# A nanobody against the helices and strand of BolA

The nanobody covered a surface of the DNA-binding transcriptional regulator BolA, from Paracoccaceae, made up of helices rich in arginine and histidine, a short loop and a neighbouring strand.

Target sequence: MIKLERTADHIEKTLREAFNPQELEVSDVSEAHRGHSGFQEGGESHFEVRITATHFSGMSRIAQHRAIHAALGRDCIERIHALALTVRGV

Starting nanobody: QVQLQESGGGLVQAGGSLRLSCAASGHTSDLKITGWFRQAPGKEREFVGAIRLKYGTTSYADSVKDRFTISRDNAKNTVYLEMNNLKPEDTAVYYCAATRLPIAEVDDERLYEYWGQGTQVTVSS

Predicted structure:
Amino acid sequence: MIKLERTADHIEKTLREAFNPQELEVSDVSEAHRGHSGFQEGGESHFEVRITATHFSGMSRIAQHRAIHAALGRDCIERIHALALTVRGV
Amino acid sequence: QVQLQESGGGLVQAGGSLRLSCAASGHTSDLKITGWFRQAPGKEREFVGAIRLKYGTTSYADSVKDRFTISRDNAKNTVYLEMNNLKPEDTAVYYCAATRLPIAEVDDERLYEYWGQGTQVTVSS
Repeated sequence: MIKLERTADHIEKTLREAFNPQELEVSDVSEAHRGHSGFQEGGESHFEVRITATHFSGMSRIAQHRAIHAALGRDCIERIHALALTVRGV
Repeated sequence: QVQLQESGGGLVQAGGSLRLSCAASGHTSDLKITGWFRQAPGKEREFVGAIRLKYGTTSYADSVKDRFTISRDNAKNTVYLEMNNLKPEDTAVYYCAATRLPIAEVDDERLYEYWGQGTQVTVSS
């Protein structure tokens, strides 16, 4: 039986492979939204990503978001409610 | 490609109500969020509120909280902004905007991919 991968771990693995970042931090921040709109029991609904990679240098904010969402893919994007991004170029 | 069209604007007296509609057409199945923004004469465009289309969850700017309500009819690809107890300072062009990105930063207009043309709301004293 294959153990299900946590969404945060999948995000981290995927972004590391796609962008070879200098810095990468992925956090499941779902608990901070308890009792608010969008809360989901068991977590895995709200994520924060901090990422620094050469790929993002000179990109607009929307282009940075699009690149990260494209790398994560439709299946991953459909599983999450909200993704907060802090993106830096080098 | 997605097109957004606002409707329902007009002239109303202070204390009155209006309901704006934002109808989406085209490839709408991947839209995640619809937001409302407004721009008063001589001011920068500001966030009014947003709704996550799948979940129905809403967020509002403090200035309109408890007076404005956002709802959606996903079968019609339409989002509504109900504005109650209107004040002269609510006078603005109201824009709807939408994105396919499940962004957390719903008040950041730079992250919205599609925009309507705007509808004028004028609140007289």

All structures and outcomes here were computed by a model, and none was confirmed by experiment. Residues are numbered sequentially along each chain, without an antibody numbering scheme. Each step changed the parent, meaning the best design up to that point.

## 1. D30Y and L111H

By the model's reckoning, the variant with D30Y and L111H was a far weaker binder than the parent. In the parent, CDR1 Asp30 formed a salt bridge with target Arg74, while CDR3 Leu111 lay against target Arg61, Ile62 and His65. The variant could not be placed reliably on the target, and blame could not be divided between the changes. Both were dropped.

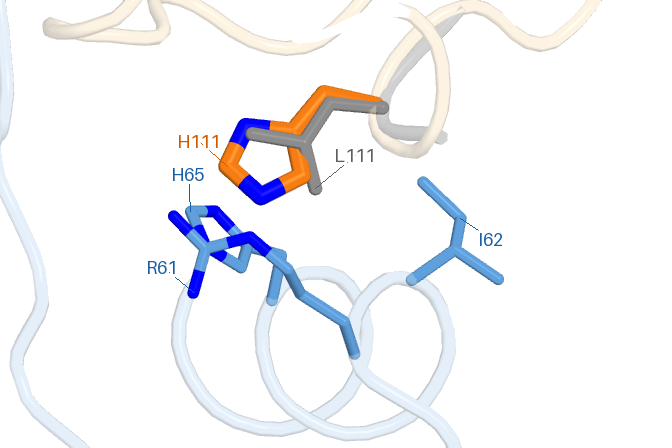
L111H laid onto the parent's pose, with the old side chain gray, the new one orange, and target Arg61, Ile62 and His65 blue. The close-ups each come from a single predicted structure, whose polar contacts are dashed; only those that persist from model to model count as bonds in the text.

## 2. D30Y

D30Y alone was expected to lower affinity sharply. Again no reliable pose emerged. Tyrosine is bulky and uncharged, so the likely cost was the salt bridge to target Arg74, and Asp30 stayed. Since this change sufficed for a large loss, the previous step said little about His111.

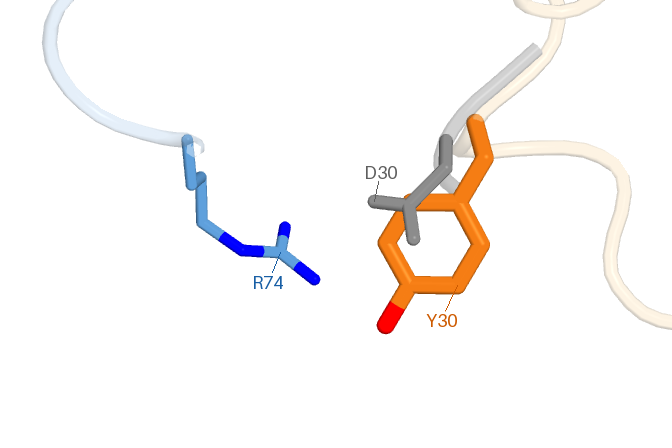
D30Y beside target Arg74.

## 3. P102R

Against the parent, P102R likely won on binding. CDR3 Pro102 had rested on target His69 and Ile77 and shared a backbone hydrogen bond with Leu83. Arginine kept that bond, added hydrogen bonds involving target His69 and the backbones of Ile77 and Ile80, packed against Ile77, Ile80 and His81, and paired with Glu78. This longer reach apparently outweighed hydrogen bonds lost by binder Tyr55 and Glu105. The variant became the parent.

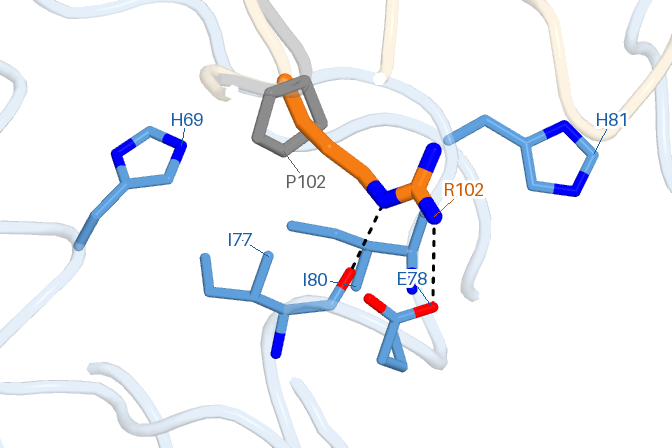
P102R among target His69, Ile77, Glu78, Ile80 and His81.

## 4. R102M and I103R

The variant combining R102M and I103R was predicted to be a much weaker binder, and was discarded. Methionine could not reproduce the side-chain hydrogen bonds of Arg102. Ile103 had only grazed target His65, Ala82 and Leu83, but its replacement brought positive charge toward an already basic surface. With no dependable pose, either change could have been responsible.

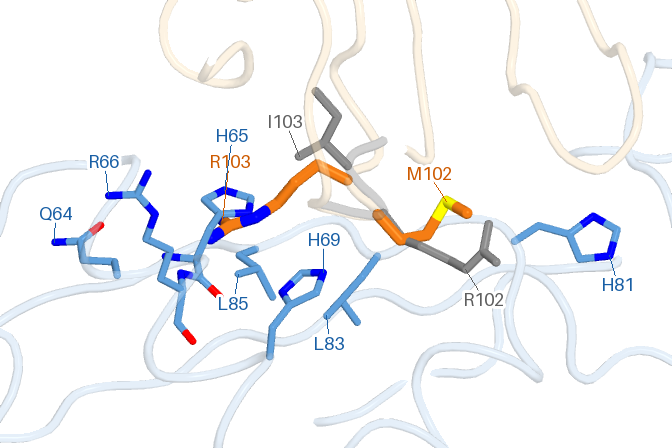
R102M and I103R laid onto the parent's pose, near target His65, Arg66, His69, His81 and Leu83.

## 5. L101Y

L101Y in CDR3 was expected to leave affinity about intact. Like leucine, tyrosine lay across target His65, Arg66 and His69, and it added a hydrogen bond to Arg66. However, binder Glu113 lost its salt bridge to that same arginine, and packing shifted elsewhere. Gains and losses seemed to cancel, so Leu101 stayed.

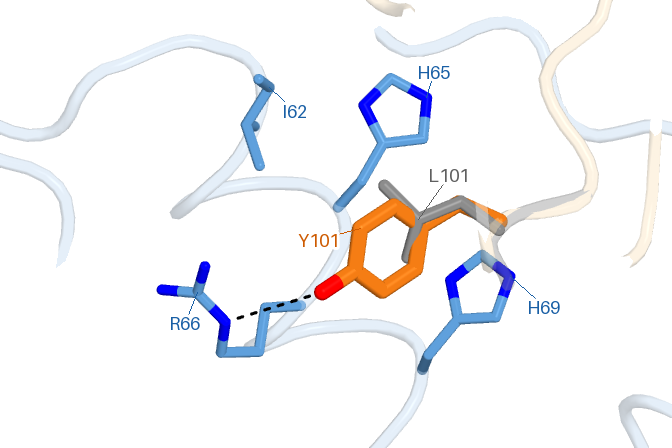
L101Y beside target Ile62, His65, Arg66 and His69.

## 6. R102K and L111M

Together, R102K and L111M likely lost on binding. Lysine kept the hydrogen bonds of Arg102 but gave up the packing on target His81 and the salt bridge to Glu78. Methionine touched the same target residues as Leu111. The visible losses lay at position 102, although neither change was tested alone. Neither was kept.

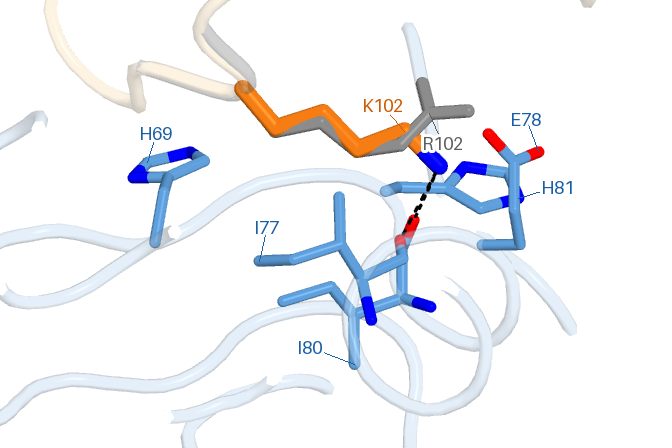
R102K among target His69, Ile77, Glu78, Ile80 and His81.

## 7. I103P and R110S

The model rated the variant with I103P and R110S a stronger binder, and it became the parent. Proline, like isoleucine, only brushed target His65, Ala82 and Leu83, but its ring may have stiffened CDR3. Serine removed a positive charge that had sat close to target Arg61, plausibly easing repulsion. This step could not separate the two effects.

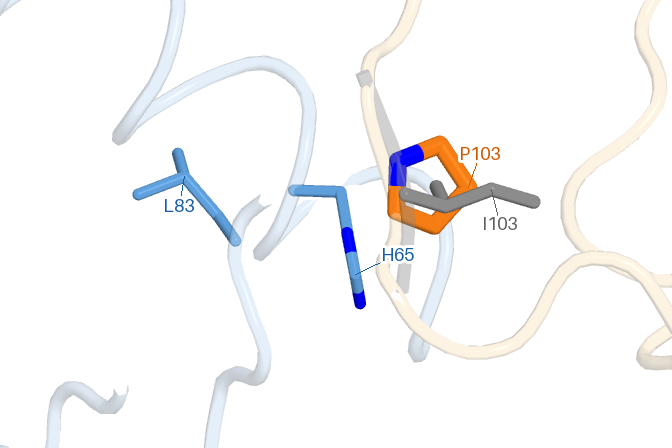
I103P near target His65 and Leu83.

## 8. D108T

D108T was expected to reduce affinity severely, and was rejected. CDR3 Asp108 had formed a salt bridge with target Arg61, which a neutral threonine could not replace. The model found no convincing pose, suggesting that this charge pair helped anchor the loop.

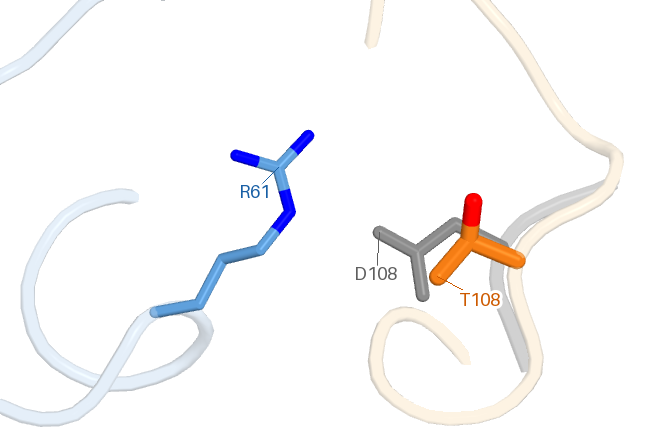
D108T laid onto the parent's pose, beside target Arg61.

## 9. R102P

R102P likely lost to the parent by a wide margin, so arginine stayed. Proline could not supply arginine's reach toward target Glu78, Ile80 and His81, and no trustworthy pose remained. The starting design had accommodated Pro102, but it now adjoined Pro103, and consecutive prolines may have overconstrained the loop.

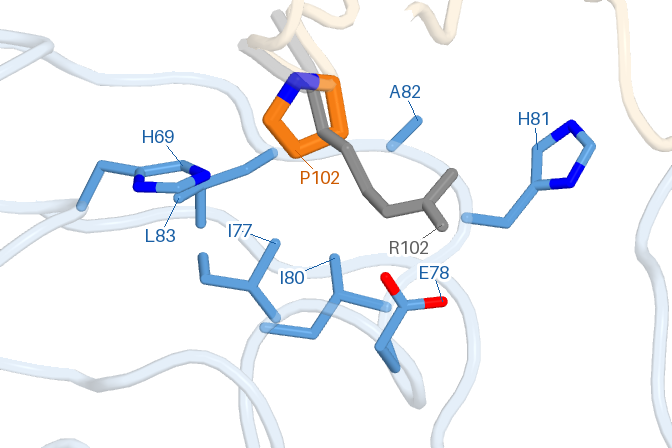
R102P laid out with target His69, Ile77, Glu78, Ile80, His81, Ala82 and Leu83.

## 10. R102I

By the model's estimate, R102I gave a stronger binder and so a new parent. Isoleucine gave up the salt bridge to target Glu78 and the hydrogen bonds to Ile77 and Ile80, while keeping the backbone bonds with His69 and Leu83. It nestled among target His69, Ile77, Ile80, His81, Ala82 and Leu83. This largely nonpolar pocket apparently rewarded close filling more than charge.

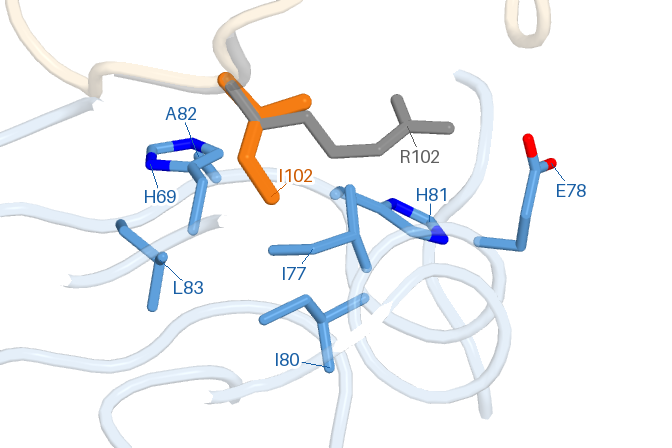
R102I among target His69, Ile77, Glu78, Ile80, His81, Ala82 and Leu83.

## 11. S110E

S110E was expected to leave affinity essentially unchanged. Serine and glutamate both made only glancing contact with target Arg61 and Ile62, and no salt bridge appeared. An opposite charge nearby seemed to offer little without actually pairing. Ser110 was retained.

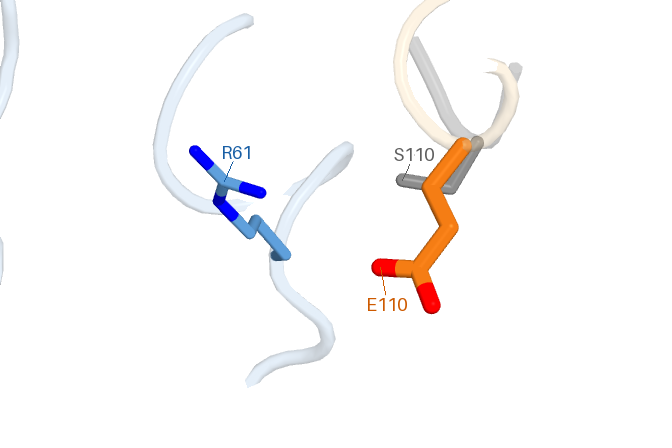
S110E near target Arg61.

## 12. P103I

Against the parent, P103I likely lost on binding, so proline stayed. Neither residue made much contact with the target, but with isoleucine the neighbouring binder Ile102 no longer packed against target His81 and Ala82. This reversal isolated a benefit of Pro103, probably that of holding its neighbour in the pocket.

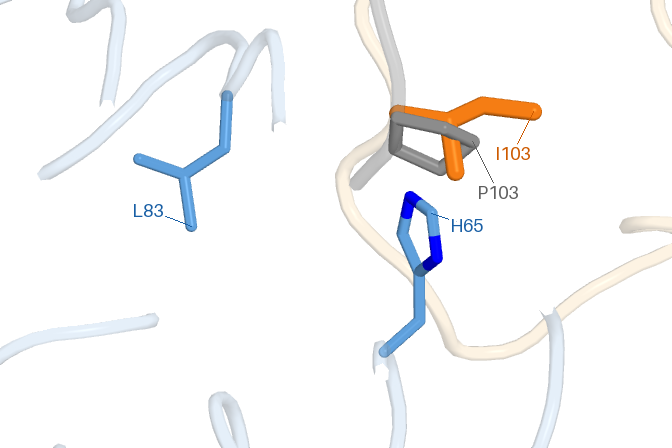
P103I near target His65 and Leu83.

## 13. L101D

The L101D variant was modelled as a weaker binder and was set aside. Aspartate traded leucine's packing across target His65, Arg66 and His69 for hydrogen bonds to the two histidines. Binder Ile102 also lost its hold on target His69 and His81, and new contacts from binder Arg100 and Ser110 did not compensate. Given that tyrosine was tolerated, position 101 appeared to need a broad packing surface.

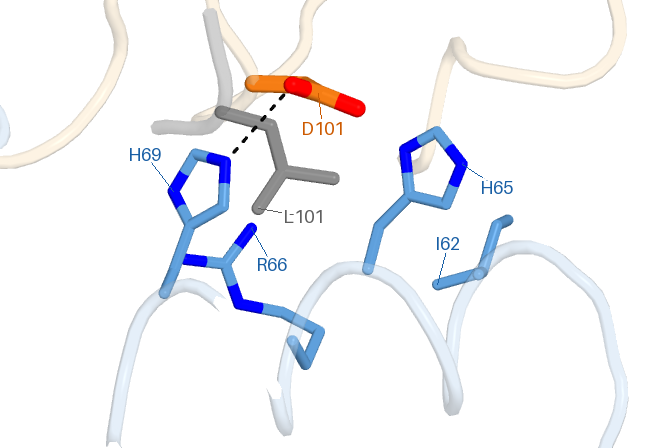
L101D beside target Ile62, His65, Arg66 and His69.

## 14. A104S

A104S in CDR3 was expected to preserve affinity. Serine kept alanine's backbone hydrogen bond with target Leu83 and its packing on Ala84, and added a hydrogen bond to the Ala84 backbone. That bond brought no clear gain, perhaps because it merely replaced one to water. Ala104 remained.

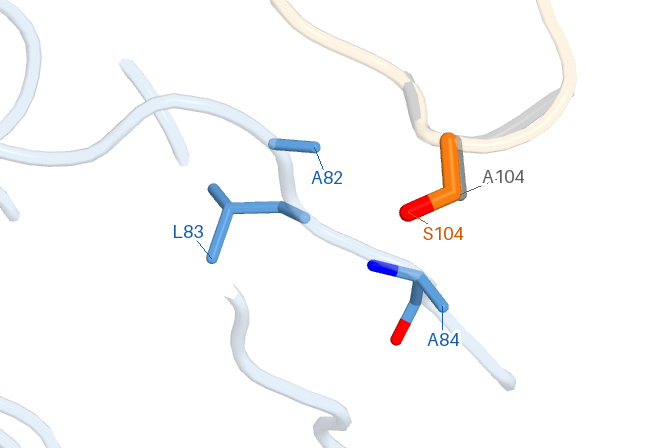
A104S alongside target Ala82, Leu83 and Ala84.

## 15. P103G

P103G likely lost heavily on binding, and was not kept. Proline had lightly touched target His65 and Leu83, and glycine brushed only Leu83. Once more, binder Ile102 lost its packing on target His81 and Ala82. The predicted order of proline, isoleucine, then glycine followed increasing backbone freedom, supporting a role for loop rigidity.

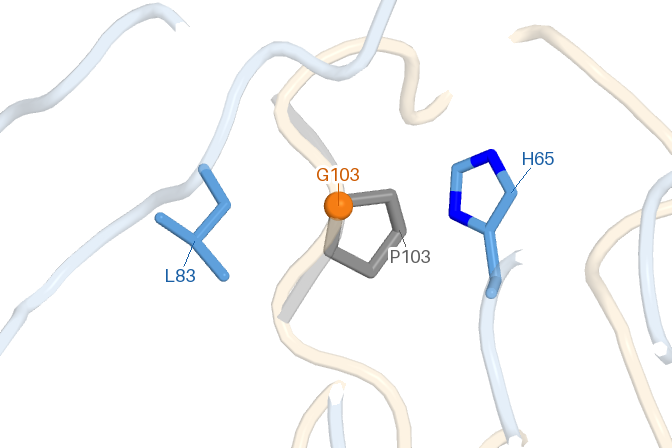
P103G near target His65 and Leu83.

## 16. K54Y and E105F

In the model, K54Y with E105F made a far weaker binder, and both were dropped. CDR2 Lys54 had held target Glu78 through a salt bridge and a hydrogen bond to its backbone, whereas CDR3 Glu105 only skimmed target Arg61, Leu83 and Leu85. Neither aromatic replacement found a lasting contact. Losing the lysine was a plausible cause, but the changes were not separated.

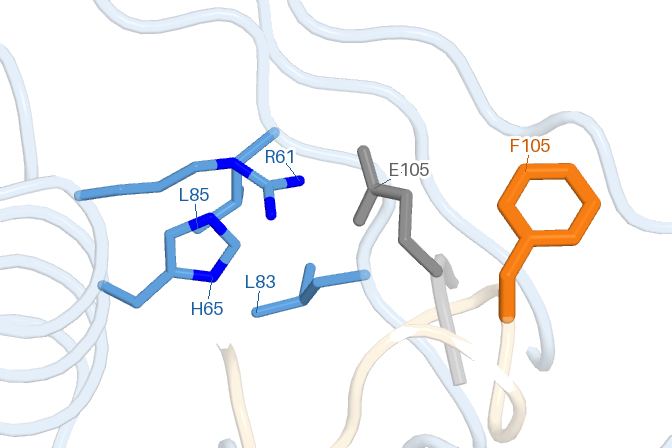
E105F near target Arg61, His65, Leu83 and Leu85.

## 17. D108E

D108E was expected to leave affinity much as it was. The longer glutamate still formed the salt bridge with target Arg61. Set beside the threonine result, this suggested that negative charge mattered more than exact length. Asp108 stayed.

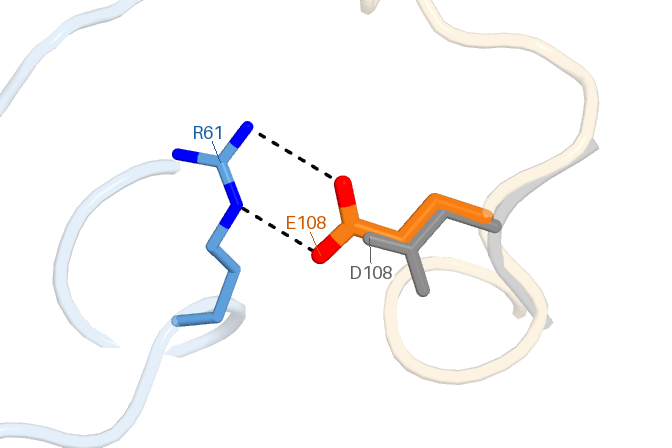
D108E beside target Arg61.

## 18. Y55F

Against the parent, Y55F likely tied on binding. This CDR2 ring still rested on target His81 and now also touched Ile80, while binder Arg52 gained packing on target Ala82. The hydroxyl seemed dispensable, but removing it offered no clear advantage, so Tyr55 remained.

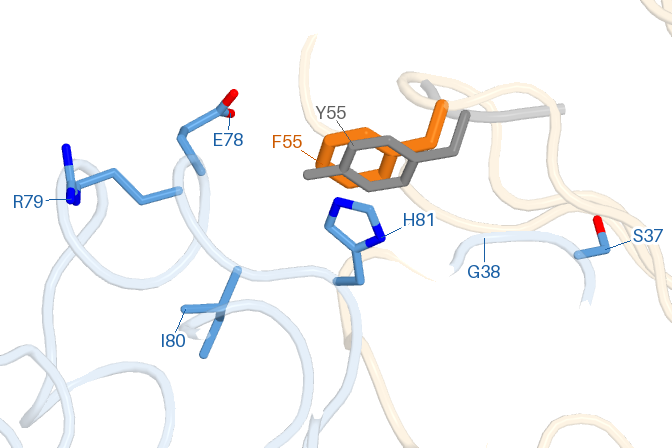
Y55F near target Ser37, Glu78, Arg79, Ile80 and His81.

## 19. Y55Q and L111E

The variant with Y55Q and L111E was computed to be a far weaker binder, and was rejected. Glutamine made no stable contact where the ring had met target His81. Glutamate exchanged leucine's packing on target Arg61 and His65 for a salt bridge to Arg61. Although binder Arg52 gained contacts with target His81, binder Ile102 lost packing on target His69 and Ile80. New polar contacts apparently could not repay the lost packing, though each change's share was unknown.

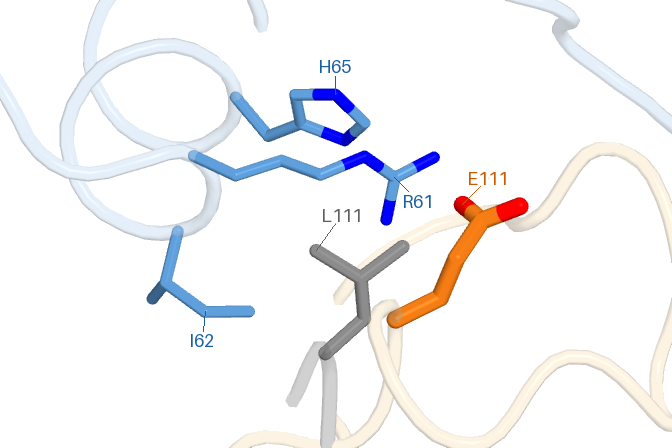
L111E beside target Arg61, Ile62 and His65.

## The resulting design and what BolA wants

The best design came from step 10 and differed from the start by P102I, I103P and R110S. It had a confidently modelled interface and was predicted to bind far better than the starting nanobody.

Final nanobody: QVQLQESGGGLVQAGGSLRLSCAASGHTSDLKITGWFRQAPGKEREFVGAIRLKYGTTSYADSVKDRFTISRDNAKNTVYLEMNNLKPEDTAVYYCAATRLIPAEVDDESLYEYWGQGTQVTVSS

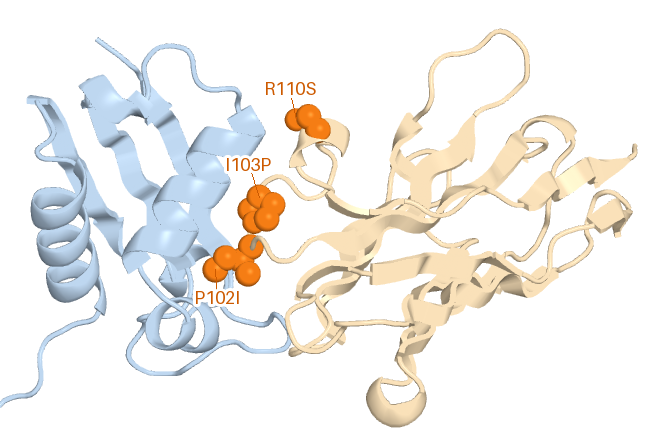
The final complex, with the target pale blue, the binder pale orange, and the side chains that differ from the start as orange spheres.

The predictions favored a firmly shaped CDR3 at the centre of the interface: isoleucine at binder position 102 to fill the pocket between target His69 and Leu83, proline at 103 to support it, and a small residue at 104, whose backbone bonded to the target strand. Around this core they favored packing side chains, with leucine or tyrosine at 101 and an aromatic ring at 55. Leucine remained at 111, though that position was never varied alone.

They also favored keeping charges matched, especially binder Asp30 with target Arg74 and an acid at binder 108 with target Arg61. Binder Lys32 and Lys54 paired with target Glu78, and binder Glu113 with target Arg66, but these were not tested individually. Serine and glutamate served equally at 110. The changes to avoid, according to the model, were removing the acids at 30 or 108, loosening position 103, placing prolines at both 102 and 103, and trading broad packing for polar contacts.